Target, a hemerythrin-like domain-containing protein from Actinomycetes: MTTQSIVETLTREHRAIDAAVEGFVEHLQDGELDPDLVLGGLATLRRHIYLEEVHLFPPLSRGALMMPVTVMLREHGELWRTMDAIAESVAEAQAGGDSPRARERTQALCLELLAMLDRHNEKEEPVIYPQTPLLRADEAAALAAALASGAMPDGWTCHDAGTGDPATPGLTPPWSTGA

Starting binder, a 73-residue minibinder: MTREERRRRNEREYERIKRILIGILDRLQERIDELRRNSTSPEAKAIILAIALTLDGIKIIIDIPYEELERLL

Co-folded model of the target and the binder:
């Protein structure tokens, strides 16, 4: 798998995640709750973030992209917390029945996620992804293998999932941990 | 001056300098945002965006609590 093929795969995942969340919102607007669609999209997004934070970002953060990667990590934290809120909202709707107010809250969270993804991806795709050729051959091979396996550790959470305030990092900065 | 008084003075000075630096970075980000909106070249837009992300990252690093700074030293 080439570095260009890696970038194409990650970019396709962005589009697939967008489509899953958009499709779920369309179903909500048509009076249908489709939990499997949105929860599948969120699972894909969580794994996508895992692949980036474990395999793509560490090698890129050693150089000129250290500061851009710091921003991406912070935004991943925001995405992660919004995904948690969506999953909780969907679970409540499944358990307590479906109501107009529950649908409005879930839709608002999903629209927020889509707006966050748009802003995040429009920075990541032109700034981060073109630098993937800077990975060493073994680093690129590890990322390619992880992409192909589709595996993600149980219970893994992104670096900044605990950061609710940009002024208070929930975790140490990437450079302070040796990453 | 006691050790505790010195620590509180250092914390106040750190916070003051931090606010000044963040203010400077905010002015630079405003200029970069203007350049991004006015750019017509995809290559130029990508470079300007990389600079904007770098400034954002610097703000994140600078804006750590004094307690965290002490722990790193």
């Amino acid at each position: 798998m080439t570095t260009q093929s890696i970038v194409e795969t990650l970019t396709r995942e962005h589009r697939a995640i967008d489509a899953a969340v958009e499709g779920f919102v369309e179903h909500l607007q048509d009076g249908e709750l489709d939990p499997d669609l949105v929860l599948g999209g969120l699972a894909t997004l969580r794994r996508h973030i895992y692949l980036e934070e474990v395999h793509l970002f560490p090698p890129l953060s050693r150089g000129a992209l250290m500061m851009p990667v710091t921003v991406m990590l912070r935004e991943h934290g925001e995405l992660w917390r919004t995904m948690d809120a969506i999953a909780e909202s969907v679970a409540e709707a499944q358990a307590g029945g479906d109501s107009p107010r529950a649908r409005e809250r879930t839709q608002a969270l999903c629209l927020e996620l889509l707006a966050m993804l748009d802003r995040h991806n429009e920075k990541e795709e032109p700034v981060i992804y073109p630098q993937t050729p800077l990975l060493r051959a073994d680093e690129a091979a590890a990322l390619a293998a992880a992409l192909a396996s589709g595996a993600m550790p149980d219970g893994w959470t992104c670096h900044d999932a605990g950061t609710g305030d940009p002024a208070t990092p929930g975790l140490t900065p990437p450079w302070s941990t040796g990453a | 001056m006691t050790r505790e008084e010195r620590r509180r003075r250092n914390e106040r000075e750190y916070e003051r300098i931090k606010r000044i630096l963040i203010g400077i970075l905010d002015r630079l980000q405003e200029r970069i945002d203007e350049l991004r909106r006015n750019s017509t070249s995809p290559e130029a837009k990508a470079i300007i965006l990389a600079i904007a992300l770098t400034l954002d990252g610097i703000k994140i690093i600078i804006d750590i609590p004094y307690e965290e700074l002490e722990r790193l030293l």

The site was a largely nonpolar surface formed by two helical stretches of the target, one running from Met67 to Arg74 and the other from Glu122 to Val127, with Trp175 at its edge. The binder laid its second helix across this surface, while Arg36 of its first helix formed a salt bridge with target Glu122. All structures and outcomes described here were computed by structure prediction, and none was measured.

## Trial 1: Leu53Tyr and Ile60Ser

Both replacements fell in the binder's second helix. Leu53 had sat among target Pro68, Val71, Met72, Lys123 and Val127, and Ile60 had rested against target Thr70, Val71 and Arg74. The pair was predicted to weaken affinity greatly relative to the starting design.

The variant could not be placed reliably on the target. Tyrosine may have been too bulky for the leucine's niche, and serine gave up a nonpolar surface, but their effects could not be separated.

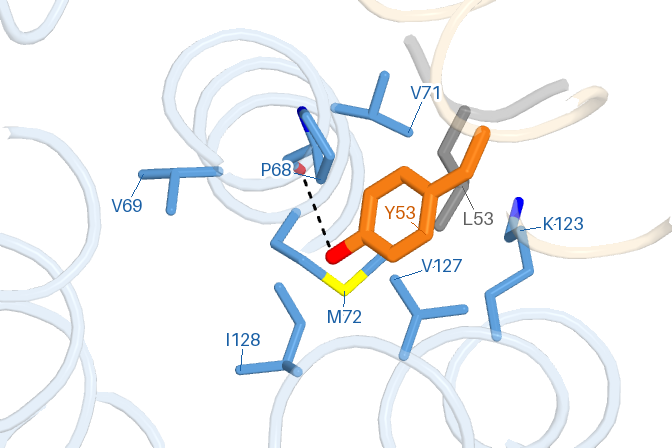
Leu53Tyr near target Pro68, Val71, Met72, Lys123 and Val127, with the old side chain gray, the new one orange and target residues blue. The close-ups each come from a single predicted structure, whose polar contacts are dashed; a bond that most other predictions lack is treated as absent in the text.

## Trial 2: Ile58Val, Ile60Ser and Asp63Met

Binder Ile58 had touched target Met67, Ile60 had covered target Thr70, Val71 and Arg74, and Asp63, in the following loop, had no lasting partner. Swapping in the three replacements gave a weaker predicted binder.

Val58 still met Met67, Met63 stayed free, and Ser60 formed a hydrogen bond to Arg74. The binder shifted, bringing its Asp56 against target Val71 and into a salt bridge with Arg74. These polar contacts apparently did not make up for the lost nonpolar packing.

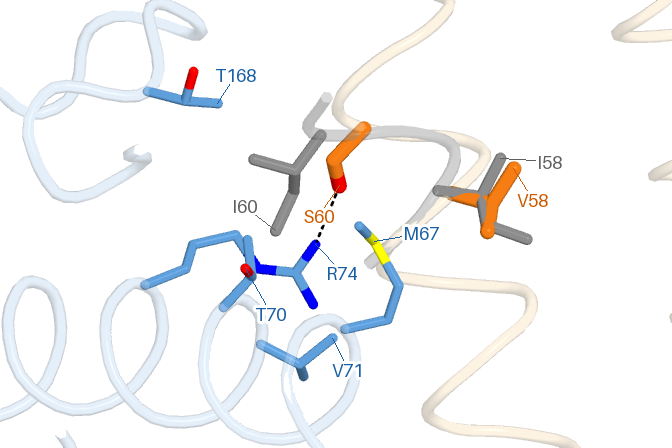
Ile60Ser and Ile58Val with target Met67, Thr70, Val71 and Arg74.

## Trial 3: Ala46Glu and Lys59Tyr

In the second helix, Ala46 had only grazed target Pro126 and Val127, and Lys59 had made no consistent contact. These replacements seemed inconsequential for predicted binding and were not kept.

Glu46 lay against Pro126, while Tyr59 found no partner. Both positions were probably peripheral enough to accept quite different chemistry.

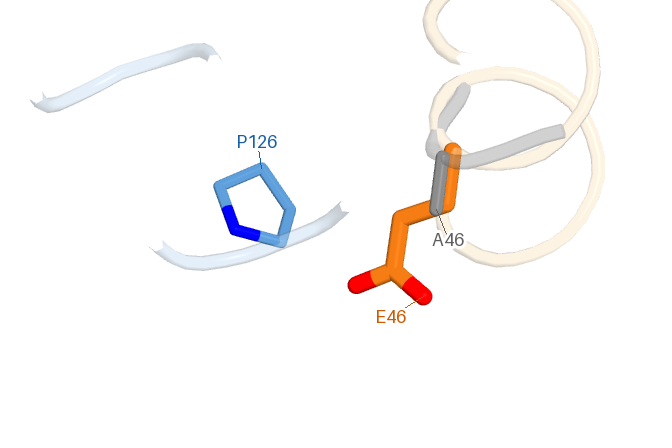
Ala46Glu beside target Pro126.

## Trial 4: Leu53Met, Asp56Ser and Gly57Pro

Binder Leu53 had bridged the target's two helical stretches. One turn along, Asp56 had brushed target Val71, and Gly57 had lain just within reach of target Met67, Thr70 and Val71. Modelled affinity fell sharply with these replacements.

No dependable binding arrangement emerged. Proline lacks the backbone hydrogen bond donor that a helix needs, making it a likely culprit, although the flexible methionine or the serine could also have contributed.

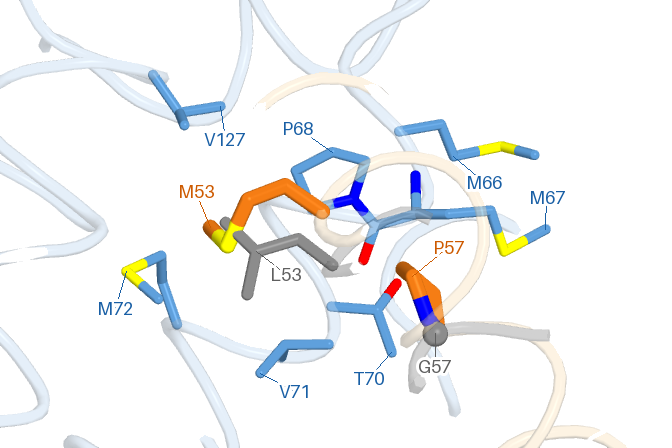
Leu53Met and Gly57Pro, with the variant laid onto the earlier design's pose, near target Met67, Pro68, Thr70, Val71, Met72 and Val127.

## Trial 5: Thr54Val and Glu68Tyr

Binder Thr54 had leaned on target Met67, and Glu68, in the third helix, had faintly touched target Thr172. Introducing valine and tyrosine was expected to leave the binder weaker.

Val54 kept Met67 and added target Pro68, while Tyr68 skimmed target Pro169 and Pro173. The contacts did not explain the decline.

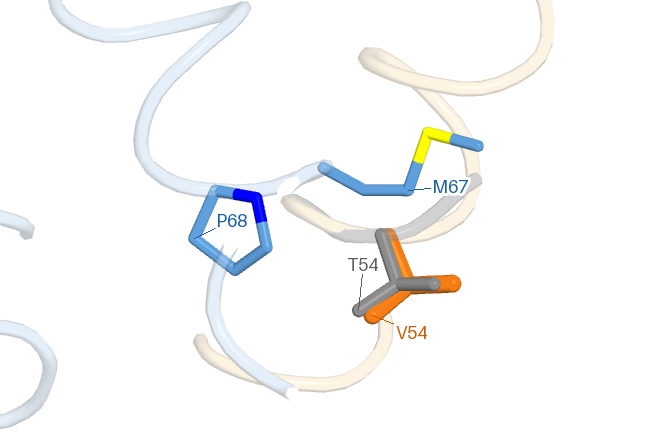
Thr54Val with target Met67 and Pro68.

## Trial 6: Ile60Val and Arg71Val

Binder Ile60 had spanned target Thr70, Val71 and Arg74, whereas binder Arg71, in the third helix, had no regular contact. The two valines appeared unfavorable to predicted binding.

Val60 retained Thr70 and Arg74 but no longer reached target Val71, and the binder's new Val71 remained outside the interface. The isoleucine's extra carbon may therefore have mattered, though the other valine could have destabilized its own helix.

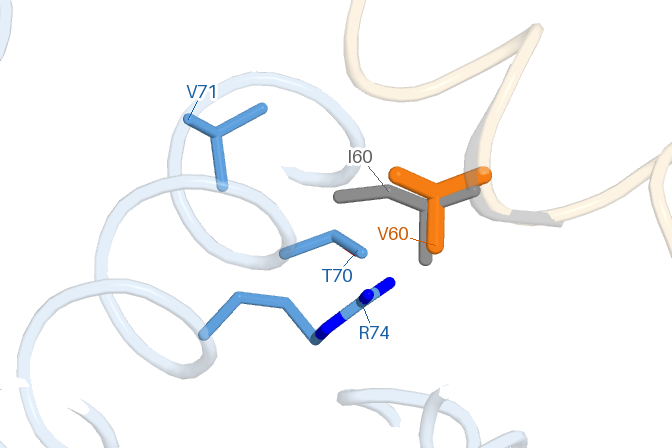
Ile60Val with target Thr70, Val71 and Arg74.

## Trial 7: Gly57Ala and Ile58Thr

Binder Gly57 had lightly touched target Met67, Thr70 and Val71, and its neighbor Ile58 had packed against Met67. The computed effect of replacing both was a large loss of affinity.

The binder's position became uncertain. Alanine usually stabilizes a helix, but here its methyl group may have obstructed a close approach to the target. Threonine also put a hydroxyl group beside the nonpolar Met67, so either change could have been responsible.

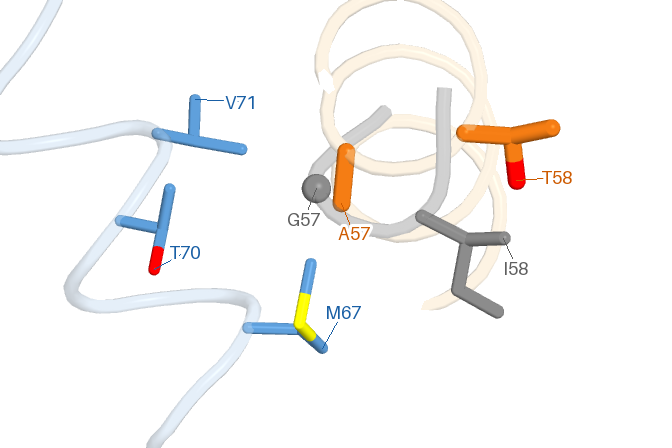
Gly57Ala and Ile58Thr near target Met67, Thr70 and Val71.

## Trial 8: Ala50Ser and Asp56Asn

In the second helix, Ala50 had rested on target Val127, and Asp56 had made glancing contact with target Val71. Swapping in serine and asparagine gave an about equally good predicted binder, and the starting design remained the best so far.

Each new residue reproduced its predecessor's contact. Both were close to the originals in size, and the result suggested that the charge at position 56 was dispensable.

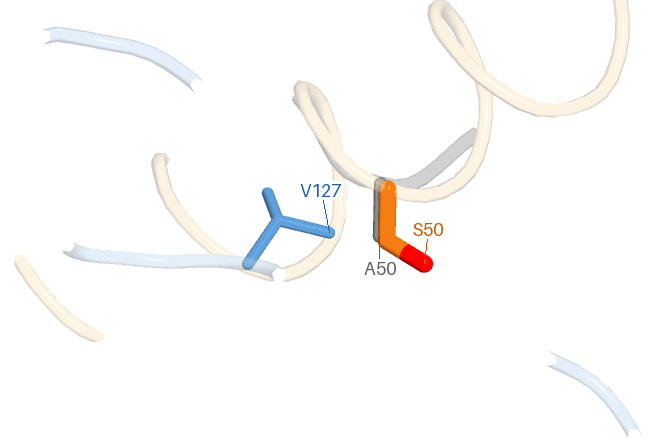
Ala50Ser beside target Val127.

## Trial 9: Gly57Asn and Arg71Lys

Binder Gly57 had faced target Met67, Thr70 and Val71 with little contact, and binder Arg71 had not engaged the target. This combination seemed strongly unfavorable to modelled binding.

Asn57 pressed on Met67, Lys71 stayed free, and the binder moved. Its Asp33 and Arg36 formed salt bridges with target Arg119 and Asp118, respectively, but its Ala50 lost target Val127 and its Leu53 lost target Pro68 and Val71. As the lysine was a conservative change away from the interface, the asparagine probably levered the helix off its nonpolar seat.

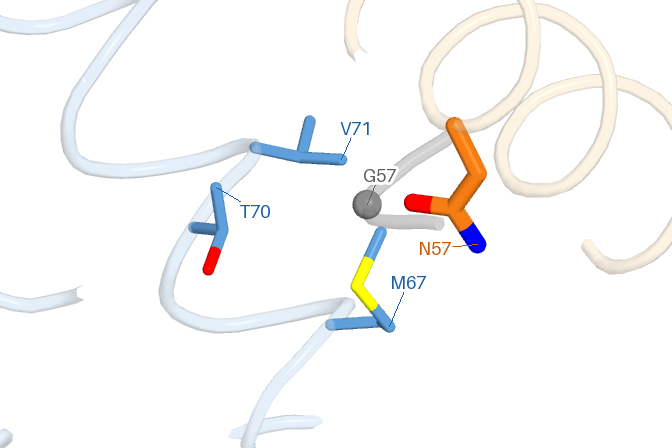
Gly57Asn with target Met67, Thr70 and Val71.

## Trial 10: Ile61Arg and Asp63Glu

Ile61, near the end of the binder's second helix, had touched target Met67, Thr70 and Trp175, while Asp63 had no steady partner. The replacements left predicted affinity much as it was and were not retained.

Arg61 lay along target Met66 and Met67 and formed a hydrogen bond to Thr70, and Glu63 remained unengaged. Arginine's aliphatic stem may have stood in for isoleucine at an edge open enough to admit a charged tip.

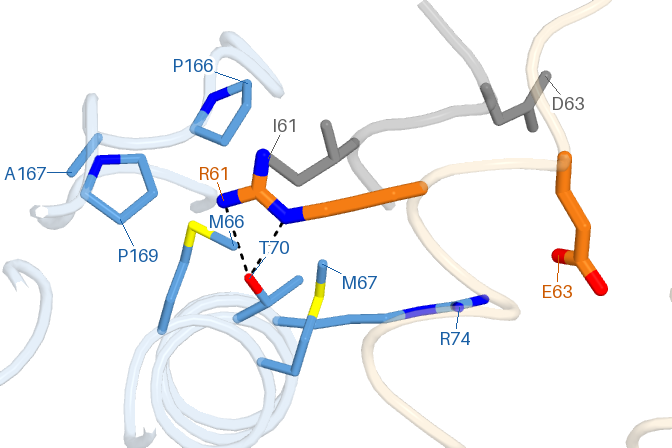
Ile61Arg and Asp63Glu with target Met66, Met67, Thr70 and Arg74.

## Trial 11: Leu53Tyr, Asp56Lys and Ile64Leu

Binder Leu53 had filled the space between target Pro68, Val71, Met72, Lys123 and Val127. Asp56 had grazed target Val71, and the loop residue Ile64 had no persistent contact. Together, the replacements were expected to make a far weaker binder.

No reliable complex was obtained. Tyr53 had now given this result with different companions, strengthening the suspicion that its ring did not fit. Lys56 might also have been repelled by target Arg74.

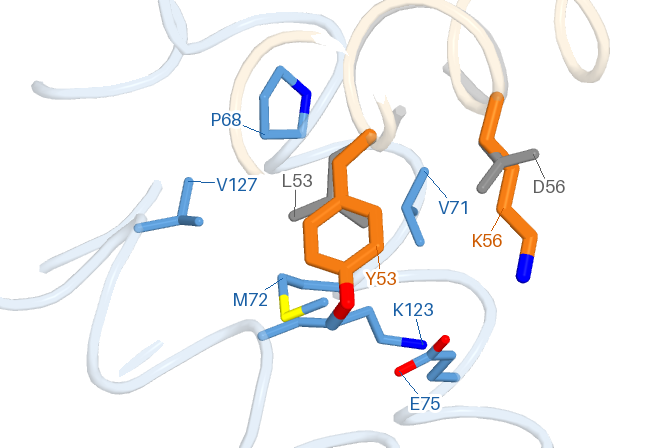
Leu53Tyr and Asp56Lys near target Pro68, Val71, Met72, Lys123 and Val127.

## Trial 12: Leu49Lys, Leu53Phe and Ile60His

These replacements ran along the binder's contact face. Leu49 had lain on target Lys123 and Val127, Leu53 between the two helical stretches, and Ile60 on target Thr70, Val71 and Arg74. They appeared highly unfavorable to predicted binding.

The model found no convincing placement. Lys49 would have brought positive charge beside Lys123, and rigid rings had replaced two branched aliphatic side chains. Any of the three could have disrupted the fit.

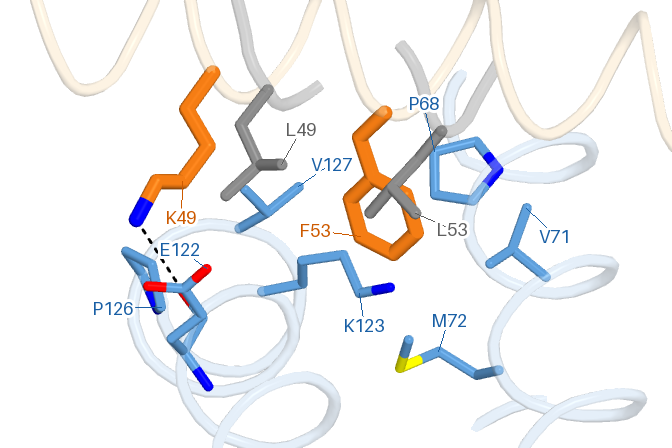
Leu53Phe and Leu49Lys near target Pro68, Val71, Met72, Lys123 and Val127.

## Trial 13: Ala50Phe and Asp56Glu

Binder Ala50 had reached only target Val127, and Asp56 had scarcely met target Val71. These replacements improved predicted affinity, and both were carried forward in the new best design so far.

Phe50 kept Val127 and extended to target Ala64, Leu65 and Pro68, while the longer Glu56 settled against Val71. The ring probably covered a nonpolar patch that alanine and serine were too small to reach, although its contribution was not isolated from that of the glutamate.

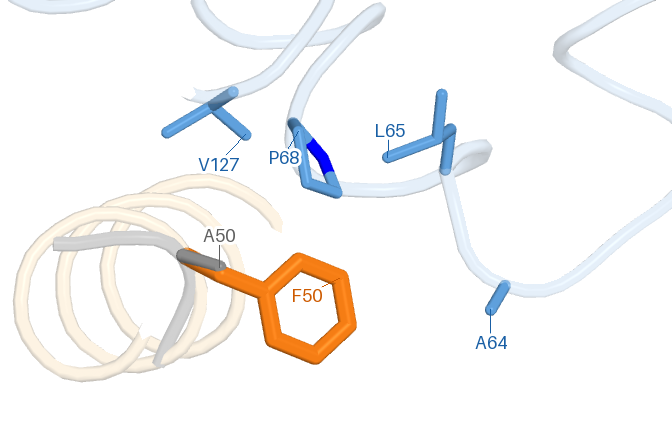
Ala50Phe with target Ala64, Leu65, Pro68 and Val127.

## Trial 14: Ala46Thr, Gly57Ser and Ile61Trp

In the best design so far, Ala46 had skimmed target Pro126 and Val127, Gly57 had brushed target Met67, Thr70 and Val71, and Ile61 had touched target Met67, Thr70 and Trp175. Swapping in all three replacements produced a weaker modelled binder.

Thr46 stayed marginal. Ser57 packed against Met67 and Thr70 and formed a hydrogen bond to the Met67 backbone, while Trp61 left Met67 and lay against Thr70 and the target's tail from Thr172 to Trp175. Binder Leu49 picked up target Val127, but Leu53 lost target Met72. The added bulk at 57 or 61 may have unsettled the central packing.

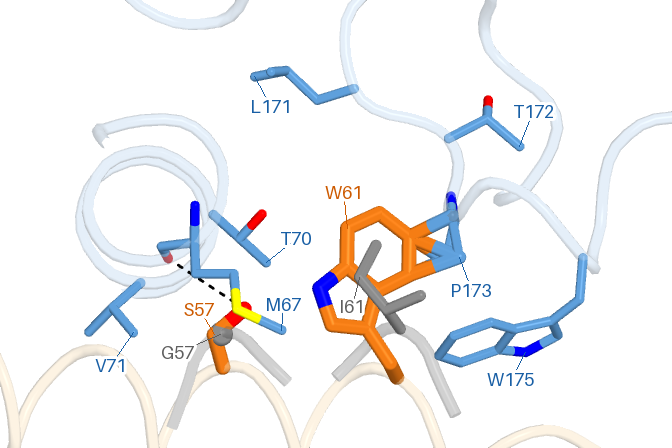
Ile61Trp and Gly57Ser with target Met67, Thr70, Thr172, Pro173 and Trp175.

## Trial 15: Asn10Glu, Ile48Tyr and Ile61Val

Neither Asn10, in the binder's first helix, nor Ile48, in its second, had made steady contact, whereas Ile61 had met target Met67, Thr70 and Trp175. The set seemed favorable to predicted binding compared with the best design so far, and all three replacements were kept.

Glu10 and Tyr48 stayed off the interface, Val61 touched only Met67, and binder Leu49 gained contact with target Val127. The smaller valine may have let the helix settle, or the other replacements may have acted through the binder's fold. The contacts alone did not account for the gain.

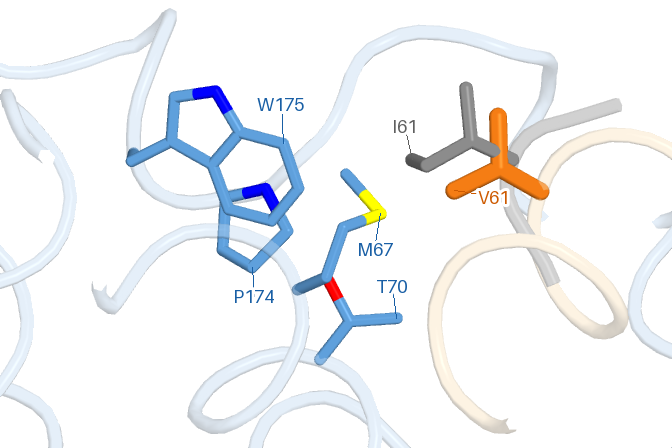
Ile61Val with target Met67, Thr70 and Trp175.

## The final design and what the target favors

The best design overall came from trial 15 and carried Asn10Glu, Ile48Tyr, Ala50Phe, Asp56Glu and Ile61Val. It was predicted to bind better than the start, with a confidently modelled interface in which binder Ile64 and Glu68 also touched target Leu171.

Final sequence: MTREERRRREEREYERIKRILIGILDRLQERIDELRRNSTSPEAKAIYLFIALTLEGIKIVIDIPYEELERLL

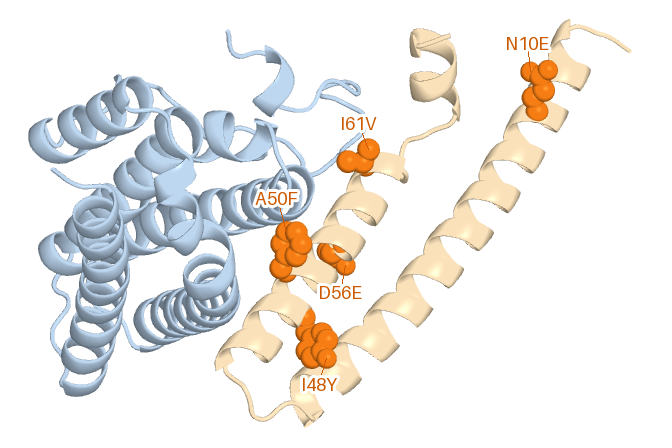
The final complex, with the target pale blue, the binder pale orange and side chains that differ from the start shown as orange spheres.

Because replacements were always made in groups, the preferences at single positions remained inferences. The predictions favored a closely seated helix with a nonpolar face. Binder Leu53 formed its center, among target Pro68, Val71, Met72, Lys123 and Val127, flanked by Leu49 and by a large aromatic residue at 50 reaching target Ala64 and Leu65. Farther along, they favored glycine at 57, Thr54 and Ile58 against target Met67, and the full length of isoleucine at 60 across target Thr70, Val71 and Arg74. Glutamate at 56 and valine at 61 suited the edges, and positions 46, 59 and 63 appeared tolerant.

The changes to avoid, by the same predictions, were rings or methionine at 53, any of the side chains tried at 57, and shorter or more polar residues at 58 and 60. New hydrogen bonds and salt bridges did not compensate in the models when the central nonpolar packing was lost.